# Design review: a nanobody against an archaeal DUF302 protein

The target was a DUF302 domain-containing protein from Archaea. Its site was a largely helical surface, where a hydrophobic patch lay among charged and polar residues.

Target sequence: MKVEEIISKFGFDQTVEFLERSVDENGLKTVSVINAQANLRKIGVETGGNKILEVFHPKLAKEVFDSDLRAGIVPPLRIYIYEENGTTHVETQNAAELFSEFNGLEELGRKVDGMLNSVIKSVK

Starting nanobody (VHH): EVQLVESGGGLVQAGESLRLSCAASGSISSATVGGWYRQPPGKQREGVAAITSKDFKLYAESVKGRFAISKANAKNTVYLQMNSLRPEDTAVYYCKVDTRRDSYWGQGTQVTVSS

Modelled complex:
């Protein structure tokens, strides 16, 4: 699976905050957030910052379903933010690749990738 | 194509203020994000501040409370007000403007803060 990866020029908390806003401003919605740092702390494991933003939009989901219901497994798309050695990393899934196995979704996949790239370049 | 020109840099003493301006050669009404970055001597370029088209603002922790980013769309300009300057703020400051498809960078303006 291909991922797009960048290094944020901002700290972890600032990066998460800005990306959540940028998702909204780029025509997507954050549908859930996974805080792995908090989850691991519940079992006594300390880590650096670690969050996944799961993003999509209901209007885009309808386009997916109308084209190929089997592709409903693809959304939401993930933006993964983590700290390593004082550096904040951001990774996104490639939507065009994920949708490539399904009927009629190549253009939608490229559109979503454009939105995701616009989101993550805001901290690059 | 948009060209960005930074101005307002210079030599100041610690505790003083400077205001940086970033003037775009064309309309930035389609810009999604404006930002300021800096490269201290011998170090990697780092983010300083960013502002979205809807006026959401982000700051690096090291400058929060001292610096303020703003924009004037009618003037195609992004600003950075830099207060309570410290020697560690010494760097070349770069303006960046993002659209959905492209990113544009300025040439940089030197800020030097002496103790």
């Amino acid at each position: 699976m291909k991922v797009e990866e960048i290094i944020s020029k901002f700290g972890f908390d600032q990066t998460v905050e800005f990306l959540e806003r940028s998702v909204d401003e780029n025509g997507l919605k954050t549908v859930s957030v996974i805080n792995a740092q908090a989850n691991l702390r519940k079992i006594g494991v300390e880590t650096g910052g670690n969050k996944i933003l799961e993003v999509f939009h209901p209007k885009l989901a309808k386009e997916v379903f109308d084209s190929d219901l089997r592709a409903g497994i693809v959304p939401p798309l993930r933006i993964y933010i983590y700290e390593e050695n004082g550096t904040t990393h951001v990774e996104t899934q490639n939507a065009a690749e994920l949708f490539s196995e399904f009927n009629g979704l190549e253009e939608l996949g490229r559109k979503v990738d454009g939105m995701l790239n616009s989101v993550i370049k805001s901290v690059k | 194509e948009v060209q960005l020109v930074e101005s307002g840099g210079g030599l100041v003493q610690a505790g003083e203020s400077l205001r940086l301006s970033c003037a775009a050669s064309g309309s930035i009404s389609s810009a999604t994000v404006g930002g300021w970055y800096r490269q201290p001597p011998g170090k990697q370029r780092e983010g300083v501040a960013a502002i979205t088209s809807k006026d959401f603002k982000l700051y690096a922790e090291s400058v929060k409370g001292r610096f303020a980013i703003s924009k004037a769309n009618a003037k195609n300009t992004v600003y950075l007000q830099m207060n309570s300057l410290r020697p560690e703020d010494t760097a070349v400051y770069y303006c960046k403007v993002d659209t959905r498809r492209d990113s544009y960078w300025g040439q940089g303006t030197q800020v030097t803060v002496s103790s």

Residues are numbered sequentially along each chain, not by an antibody scheme. All structures were computed, and each effect on binding was judged from a model's assessment of the interface rather than measured.

At the start, the binder's Val33 in CDR1 and Ala50, Thr52, Phe56 and Leu58 in CDR2 gathered around target Phe18. CDR3 hydrogen-bonded to target Asn26, Ser118, Lys121 and Lys124. From the framework, Tyr37 and Gly47 met target Lys9, and Glu61 hydrogen-bonded to target Gln14. Each candidate was built from, and compared with, the current lead, meaning the best design up to that point.

## 1. F56P, D98N and R101I

Binder Phe56 lay against target Glu17, Phe18 and Arg21, while Asp98 rested on target Lys121 and Arg101 grazed it. The candidate was predicted to bind far more weakly and was dropped. It could not be placed reliably on the target. Proline removes an aromatic face and restricts the backbone, which may have disrupted CDR2, although the CDR3 swaps could also have contributed.

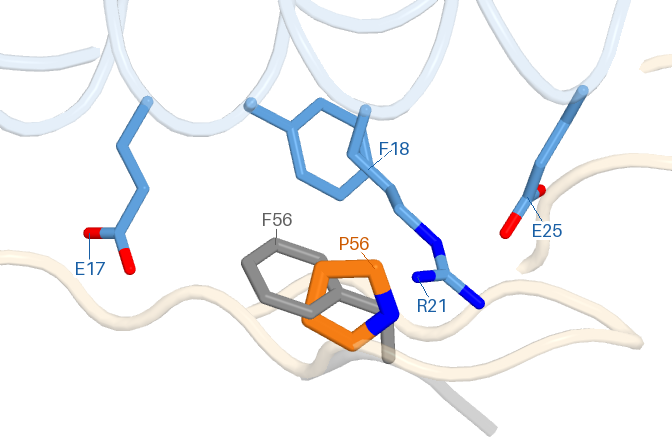
F56P beside target Glu17, Phe18, Arg21 and Glu25, overlaid on the earlier pose, with the old side chain gray, the new one orange and target residues blue. Only one of the repeated predictions is pictured each time, with dashes for its possible hydrogen bonds; some don't hold up in repeat predictions, and the text doesn't count them.

## 2. T52F, L58I and D102W

Binder Thr52 touched target Phe18 and hydrogen-bonded to Glu25, Leu58 covered target Phe10, Gln14 and Phe18, and the Asp102 backbone bonded to target Lys121. These swaps made a poorer predicted binder and were not kept.

The nanobody adopted a different pose: Phe52 met target Leu108, Ile58 met target Leu108 and Lys111, and the Trp102 backbone bonded to target Asn103. The new side chains may have fitted the original site badly, with the alternative surface failing to compensate.

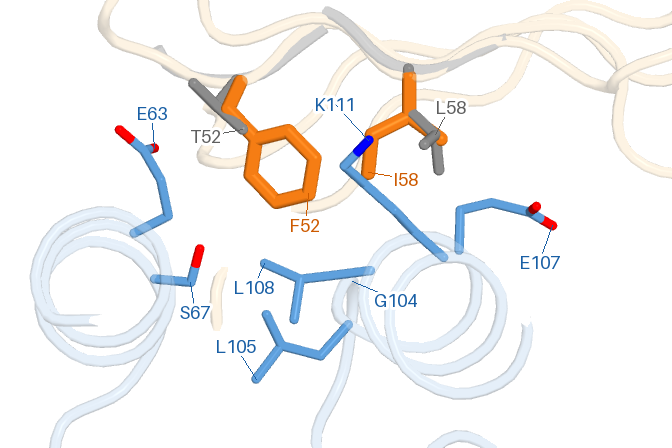
L58I and T52F near target Leu105, Glu107, Leu108 and Lys111, with the old binder overlaid on the new pose.

## 3. A50P, T52Y and L58F

Binder Ala50, Thr52 and Leu58 all contacted target Phe18. With them replaced, the nanobody was predicted to bind much more weakly, and the current lead stood. No dependable pose emerged. Two added rings and a proline plausibly crowded or distorted CDR2, but their effects could not be separated.

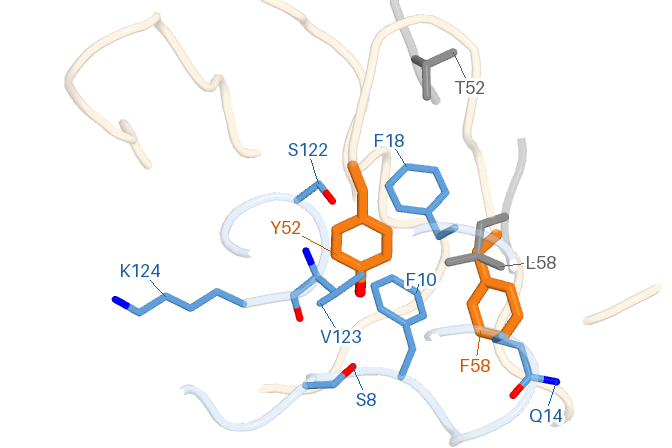
L58F and T52Y, overlaid on the earlier pose, near target Phe10, Gln14, Phe18 and Val123.

## 4. Y59F and D98F

Binder Tyr59 only brushed target Gln14, whereas Asp98 sat against target Lys121. The result was a far poorer predicted binder, with an uncertain placement, and it was discarded. Losing a negative charge beside the lysine was one possible cause, though the tyrosine hydroxyl disappeared at the same time.

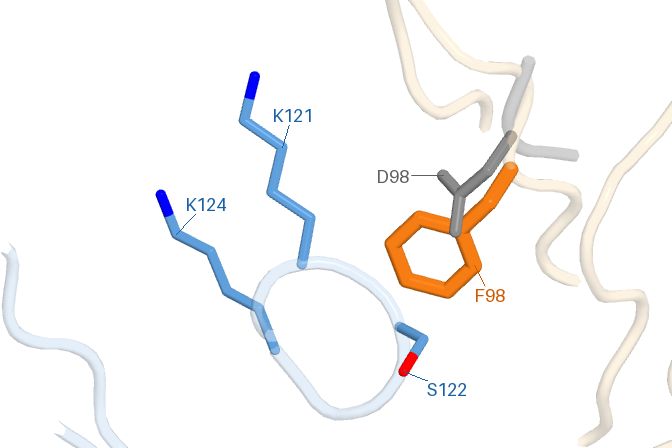
D98F with target Lys121, Ser122 and Lys124.

## 5. T32G and Y59R

Binder Thr32 and Tyr59 made marginal contact with target Glu25 and Gln14, respectively. This candidate was predicted to bind more weakly and was set aside. Gly32 had no consistent contact, and Arg59 still only skimmed target Gln14. Such small contact changes did not explain the loss.

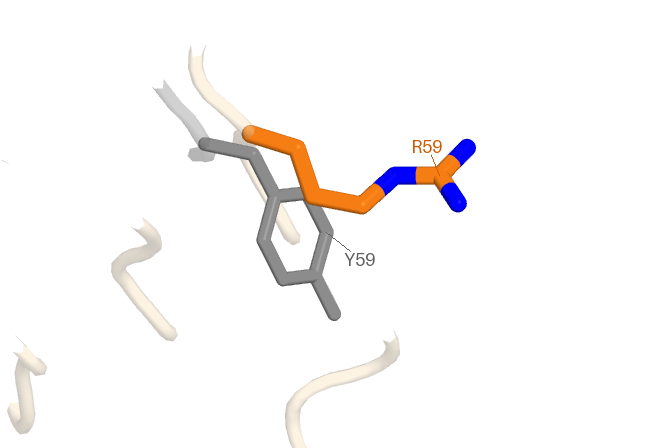
Y59R, with no target residue near enough to be drawn.

## 6. R101L and S103F

In CDR3, Arg101 and Ser103 both lay at the fringe of target Lys121. Swapping them gave a much poorer predicted binder, so neither swap was retained. The model found no convincing pose. The old contacts offered little explanation, though a bulky ring in place of serine might have altered the loop's shape.

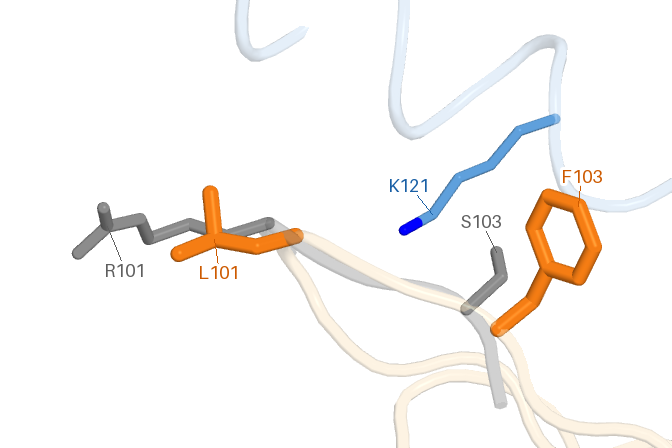
R101L and S103F beside target Lys121.

## 7. L58V and K96D

Binder Leu58 rested on target Phe10, Gln14 and Phe18, and Lys96 hydrogen-bonded to the backbone of target Lys121 and Lys124. Predicted to bind far more weakly, the candidate was dropped. Its contacts could not be assigned reliably. Aspartate cannot donate hydrogen bonds to backbone carbonyls as lysine does, and valine has less reach than leucine, so either swap might have hurt.

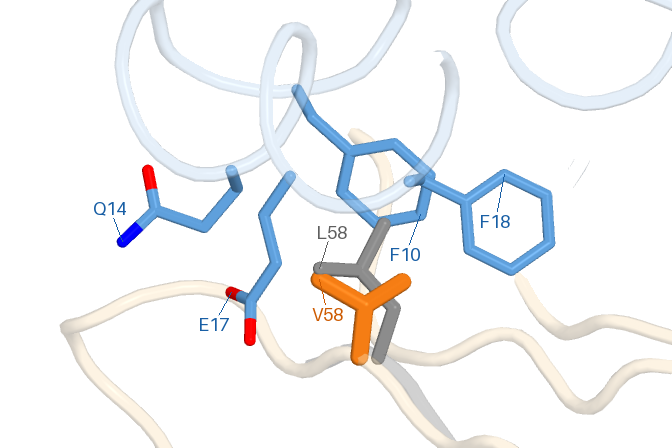
L58V with target Phe10, Gln14, Glu17 and Phe18.

## 8. T52R

Binder Thr52 lay against target Phe18 and Glu25, hydrogen-bonding to the latter. This swap alone produced a far poorer predicted binder and was rejected. No trustworthy pose remained. Although arginine could in principle pair with the glutamate, the position probably needed threonine's compact combination of a methyl group and a hydroxyl.

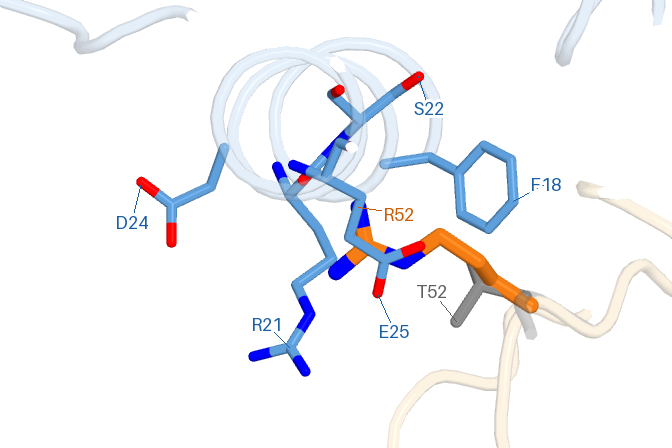
T52R, overlaid on the earlier pose, among target Phe18, Arg21, Ser22 and Glu25.

## 9. L58M and S103N

Binder Leu58 contacted target Phe10, Gln14 and Phe18, while Ser103 scarcely reached target Lys121. The candidate was predicted to bind much more weakly, leaving the current lead in place. Its pose was unresolved. Methionine preserved hydrophobicity, so leucine's branched shape may have mattered, but S103N could not be ruled out.

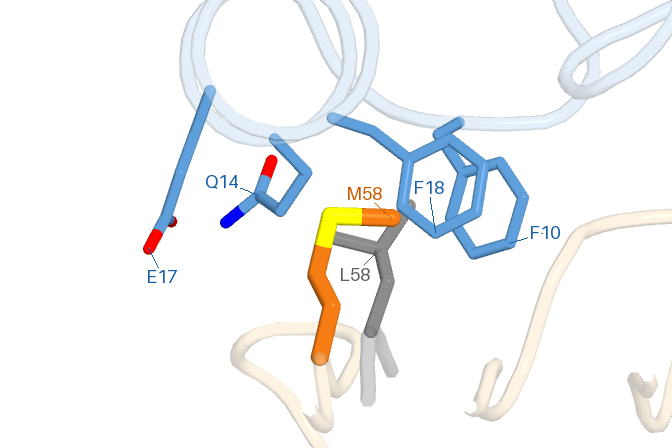
L58M near target Phe10, Gln14, Glu17 and Phe18.

## 10. A50K

The methyl group of binder Ala50 sat against target Phe18. Lysine here made a poorer predicted binder and was not adopted. The model could not settle on a placement, probably because a long, charged side chain was ill suited to a small space beside an aromatic ring.

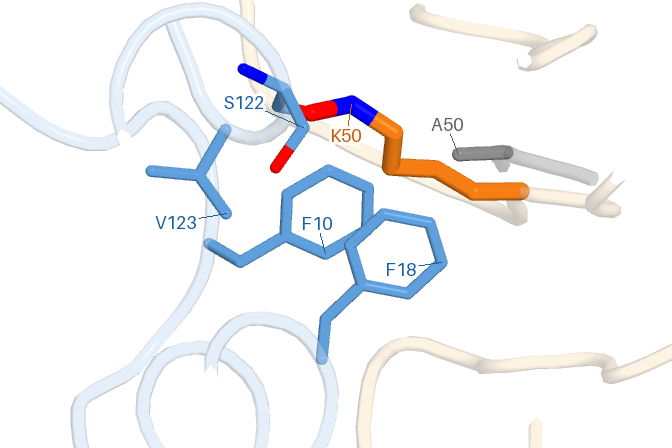
A50K with target Phe10, Phe18, Ser122 and Val123.

## 11. L58Q

Binder Leu58, which spanned target Phe10, Gln14 and Phe18, was now changed by itself. The candidate was predicted to bind far more weakly and was discarded. It lacked a reliable pose. Glutamine is similar in size but polar, which suggested that nonpolar contact with the target's phenylalanines was important here.

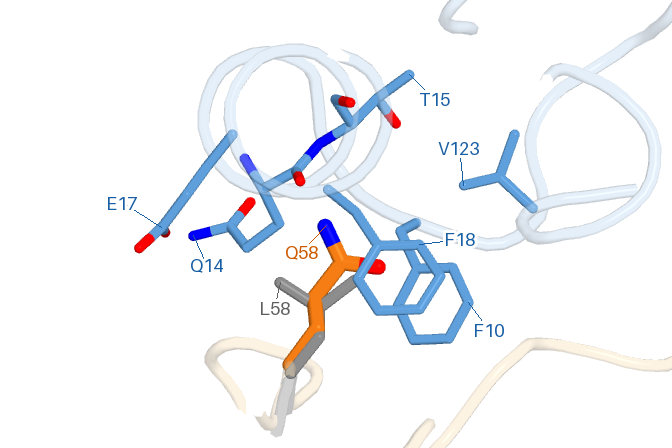
L58Q, overlaid on the earlier pose, near target Phe10, Gln14, Phe18 and Val123.

## 12. F56L and Y59A

Binder Phe56 leaned on target Glu17, Phe18 and Arg21, and Tyr59 lightly touched target Gln14. Together the swaps yielded a far poorer predicted binder, and the current lead was kept. No clear arrangement of the complex emerged. Leucine may have covered the helix less well than a flat ring, or removing the tyrosine may have left CDR2 less supported.

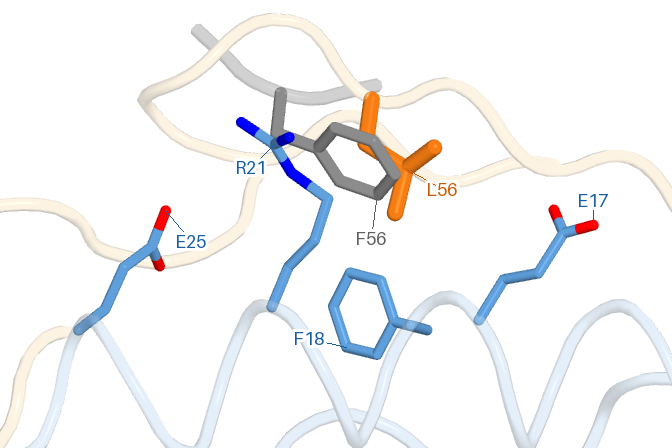
F56L beside target Glu17, Phe18, Arg21 and Glu25.

## 13. K96Q

Binder Lys96 donated hydrogen bonds to the backbone of target Lys121 and Lys124. With glutamine instead, the nanobody was predicted to bind much more weakly, and the swap was dropped. The pose became uncertain. Glutamine can also donate hydrogen bonds, so lysine's reach or positive charge probably mattered at the target's C-terminal end.

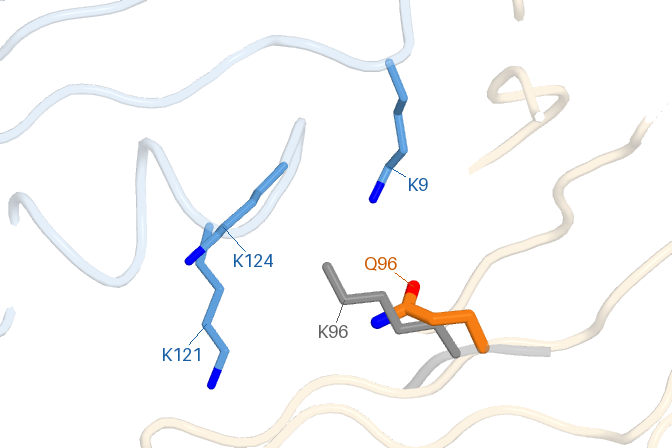
K96Q with target Lys9, Lys121 and Lys124.

## 14. T52N, S53R and T99N

Binder Thr52 engaged target Phe18 and Glu25, Ser53 grazed that glutamate, and the Thr99 backbone bonded to target Lys121. This candidate was a poorer predicted binder and went no further.

Arg53 formed a salt bridge with target Glu25 and a hydrogen bond to its backbone, and Asn99 preserved the bond to target Lys121. Asn52, however, only skimmed target Phe18, Arg21 and Glu25. The new salt bridge apparently did not make up for the other changes, which included losing threonine's close fit.

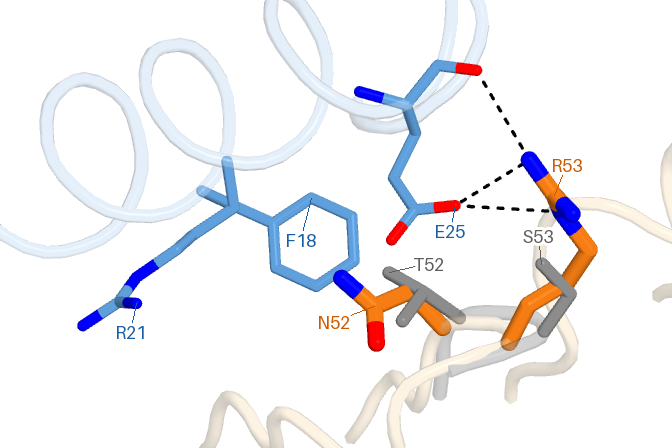
T52N and S53R near target Phe18, Arg21 and Glu25.

## 15. R100D

Binder Arg100 lay against target Asn26 and hydrogen-bonded to it, while its backbone bonded to target Ser118. The candidate was predicted to bind about as tightly as the current lead, which stayed in place. Asp100 made only glancing contact with target Lys121. Tolerance of both the lost contacts and the reversed charge suggested that arginine had contributed little overall.

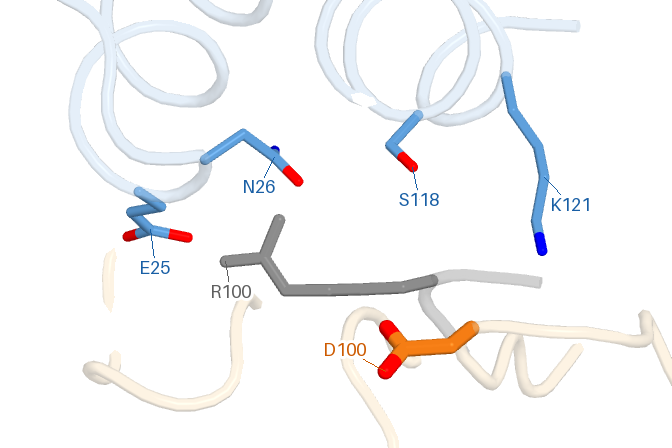
R100D with target Glu25, Asn26, Ser118 and Lys121.

## 16. L58G, D98W and R100L

Binder Leu58 covered target Phe10, Gln14 and Phe18, Asp98 met target Lys121, and Arg100 reached target Asn26 and Ser118. A far poorer predicted binder resulted, and it was abandoned. It had no dependable pose. Removing the leucine side chain was a plausible cause, given L58Q, although the CDR3 swaps, particularly the bulky tryptophan, may have added to the loss.

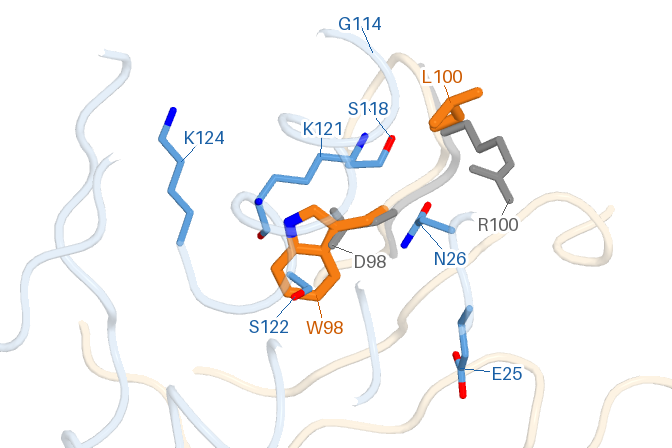
R100L and D98W, overlaid on the earlier pose, near target Asn26, Ser118, Lys121 and Ser122.

## 17. S53A

Binder Ser53 had only a light contact with target Glu25. The alanine candidate was predicted to bind more tightly and became the current lead.

The backbones of binder Ala53 and Lys54 now both hydrogen-bonded to target Glu25, although Arg100 lost its backbone bond to target Ser118. Since the new bonds came from the main chain, alanine probably helped indirectly, favoring a loop shape that pointed amide groups toward the carboxylate.

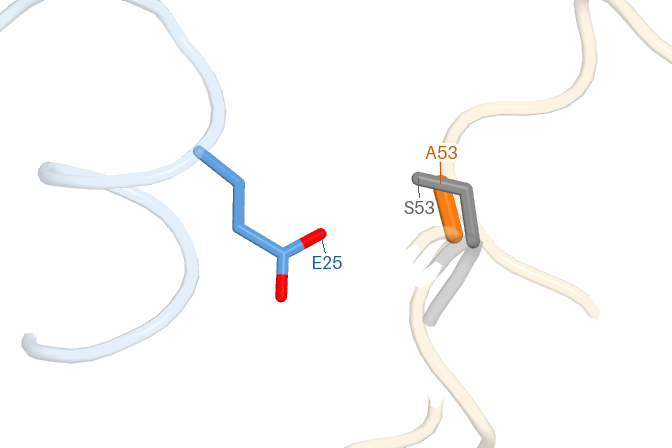
S53A beside target Glu25.

## 18. V33A and R101S

In the current lead, binder Val33 pressed against target Phe18 and Ser122, and Arg101 brushed target Lys121. The pair gave a better predicted binder, and both swaps were carried forward with S53A.

Ala33 touched valine's former partners only lightly, and Ser101 remained marginal to target Lys121. Elsewhere, binder Ala50 gained contact with target Phe10, while Arg100 recovered its backbone bond to target Ser118 and lost its bond to target Asn26. The smaller residue at 33 may have let the surfaces settle together, but neither swap was tested alone.

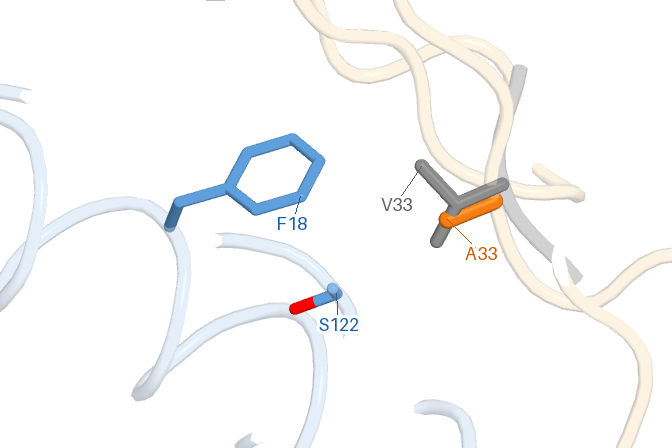
V33A with target Phe18 and Ser122.

## 19. K57T, R100Y and S101L

Binder Lys57 had no persistent target contact, the Arg100 backbone bonded to target Ser118 and Lys121, and Ser101 grazed that lysine. The candidate was predicted to bind more tightly and replaced the current lead.

Tyr100 lay against target Gly114 and Ser118, hydrogen-bonded to the backbone of target Lys111 and Met115, and kept the main-chain bond to target Lys121. Glycine leaves a helix surface open, which probably suited a flat ring with a hydroxyl at its tip. Thr57 still made no consistent contact and Leu101 stayed peripheral, so tyrosine offered the most visible explanation, though its contribution was not isolated.

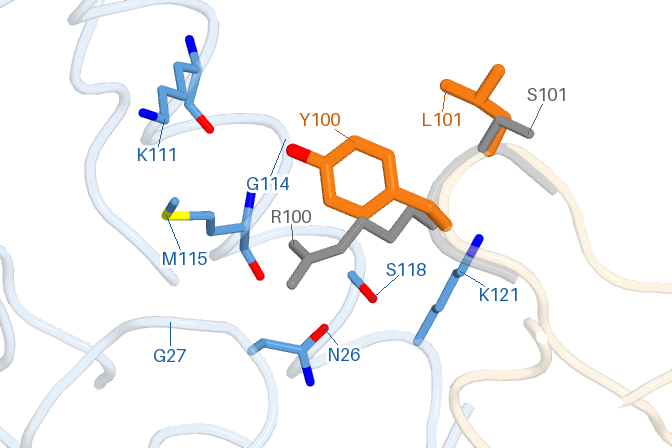
R100Y and S101L near target Lys111, Gly114, Met115, Ser118 and Lys121.

## The final design

Candidate 19 was the best overall and was predicted to bind far more tightly than the starting nanobody. Relative to the start, it carried V33A, S53A, K57T, R100Y and R101L, the last by way of serine.

Final sequence: EVQLVESGGGLVQAGESLRLSCAASGSISSATAGGWYRQPPGKQREGVAAITAKDFTLYAESVKGRFAISKANAKNTVYLQMNSLRPEDTAVYYCKVDTYLDSYWGQGTQVTVSS

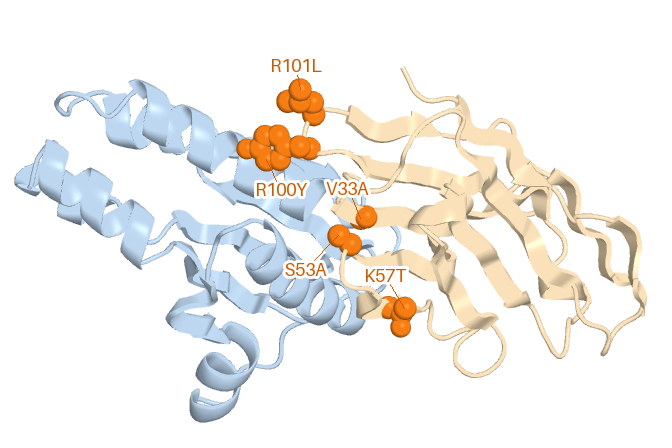
The whole final complex, with the target pale blue, the binder pale orange and side chains that differ from the start as orange spheres.

## What this target wants from a binder

The predictions favored a closely fitted, mostly nonpolar surface over target Phe10 and Phe18. On the binder, this meant small Ala50, compact Thr52 with its hydrogen bond to target Glu25, and branched, hydrophobic Leu58, each supported by a single-swap comparison. Aromatic Phe56 also appeared worth keeping, although it was changed only alongside other residues.

Around that patch, the predictions favored hydrogen bonds involving backbone atoms. Alanine at binder position 53 brought main-chain bonds to target Glu25, and long, positive Lys96 reached the backbone of target Lys121 and Lys124. Binder Asp98 and the backbones of residues 99, 100 and 102 also held target Lys121. Alanine at binder position 33 and tyrosine at 100 were favored within combined swaps. The framework contacts from Tyr37, Gly47 and Glu61 persisted but were never tested.

The predictions disfavored long, charged side chains at binder positions 50 and 52, and glutamine at 58 or 96. Every candidate that replaced Thr52, Phe56, Leu58, Tyr59 or Asp98 was a poorer predicted binder, even with conservative replacements, though most carried several swaps. The modelled gains came from leaving those residues intact and adjusting the positions around them.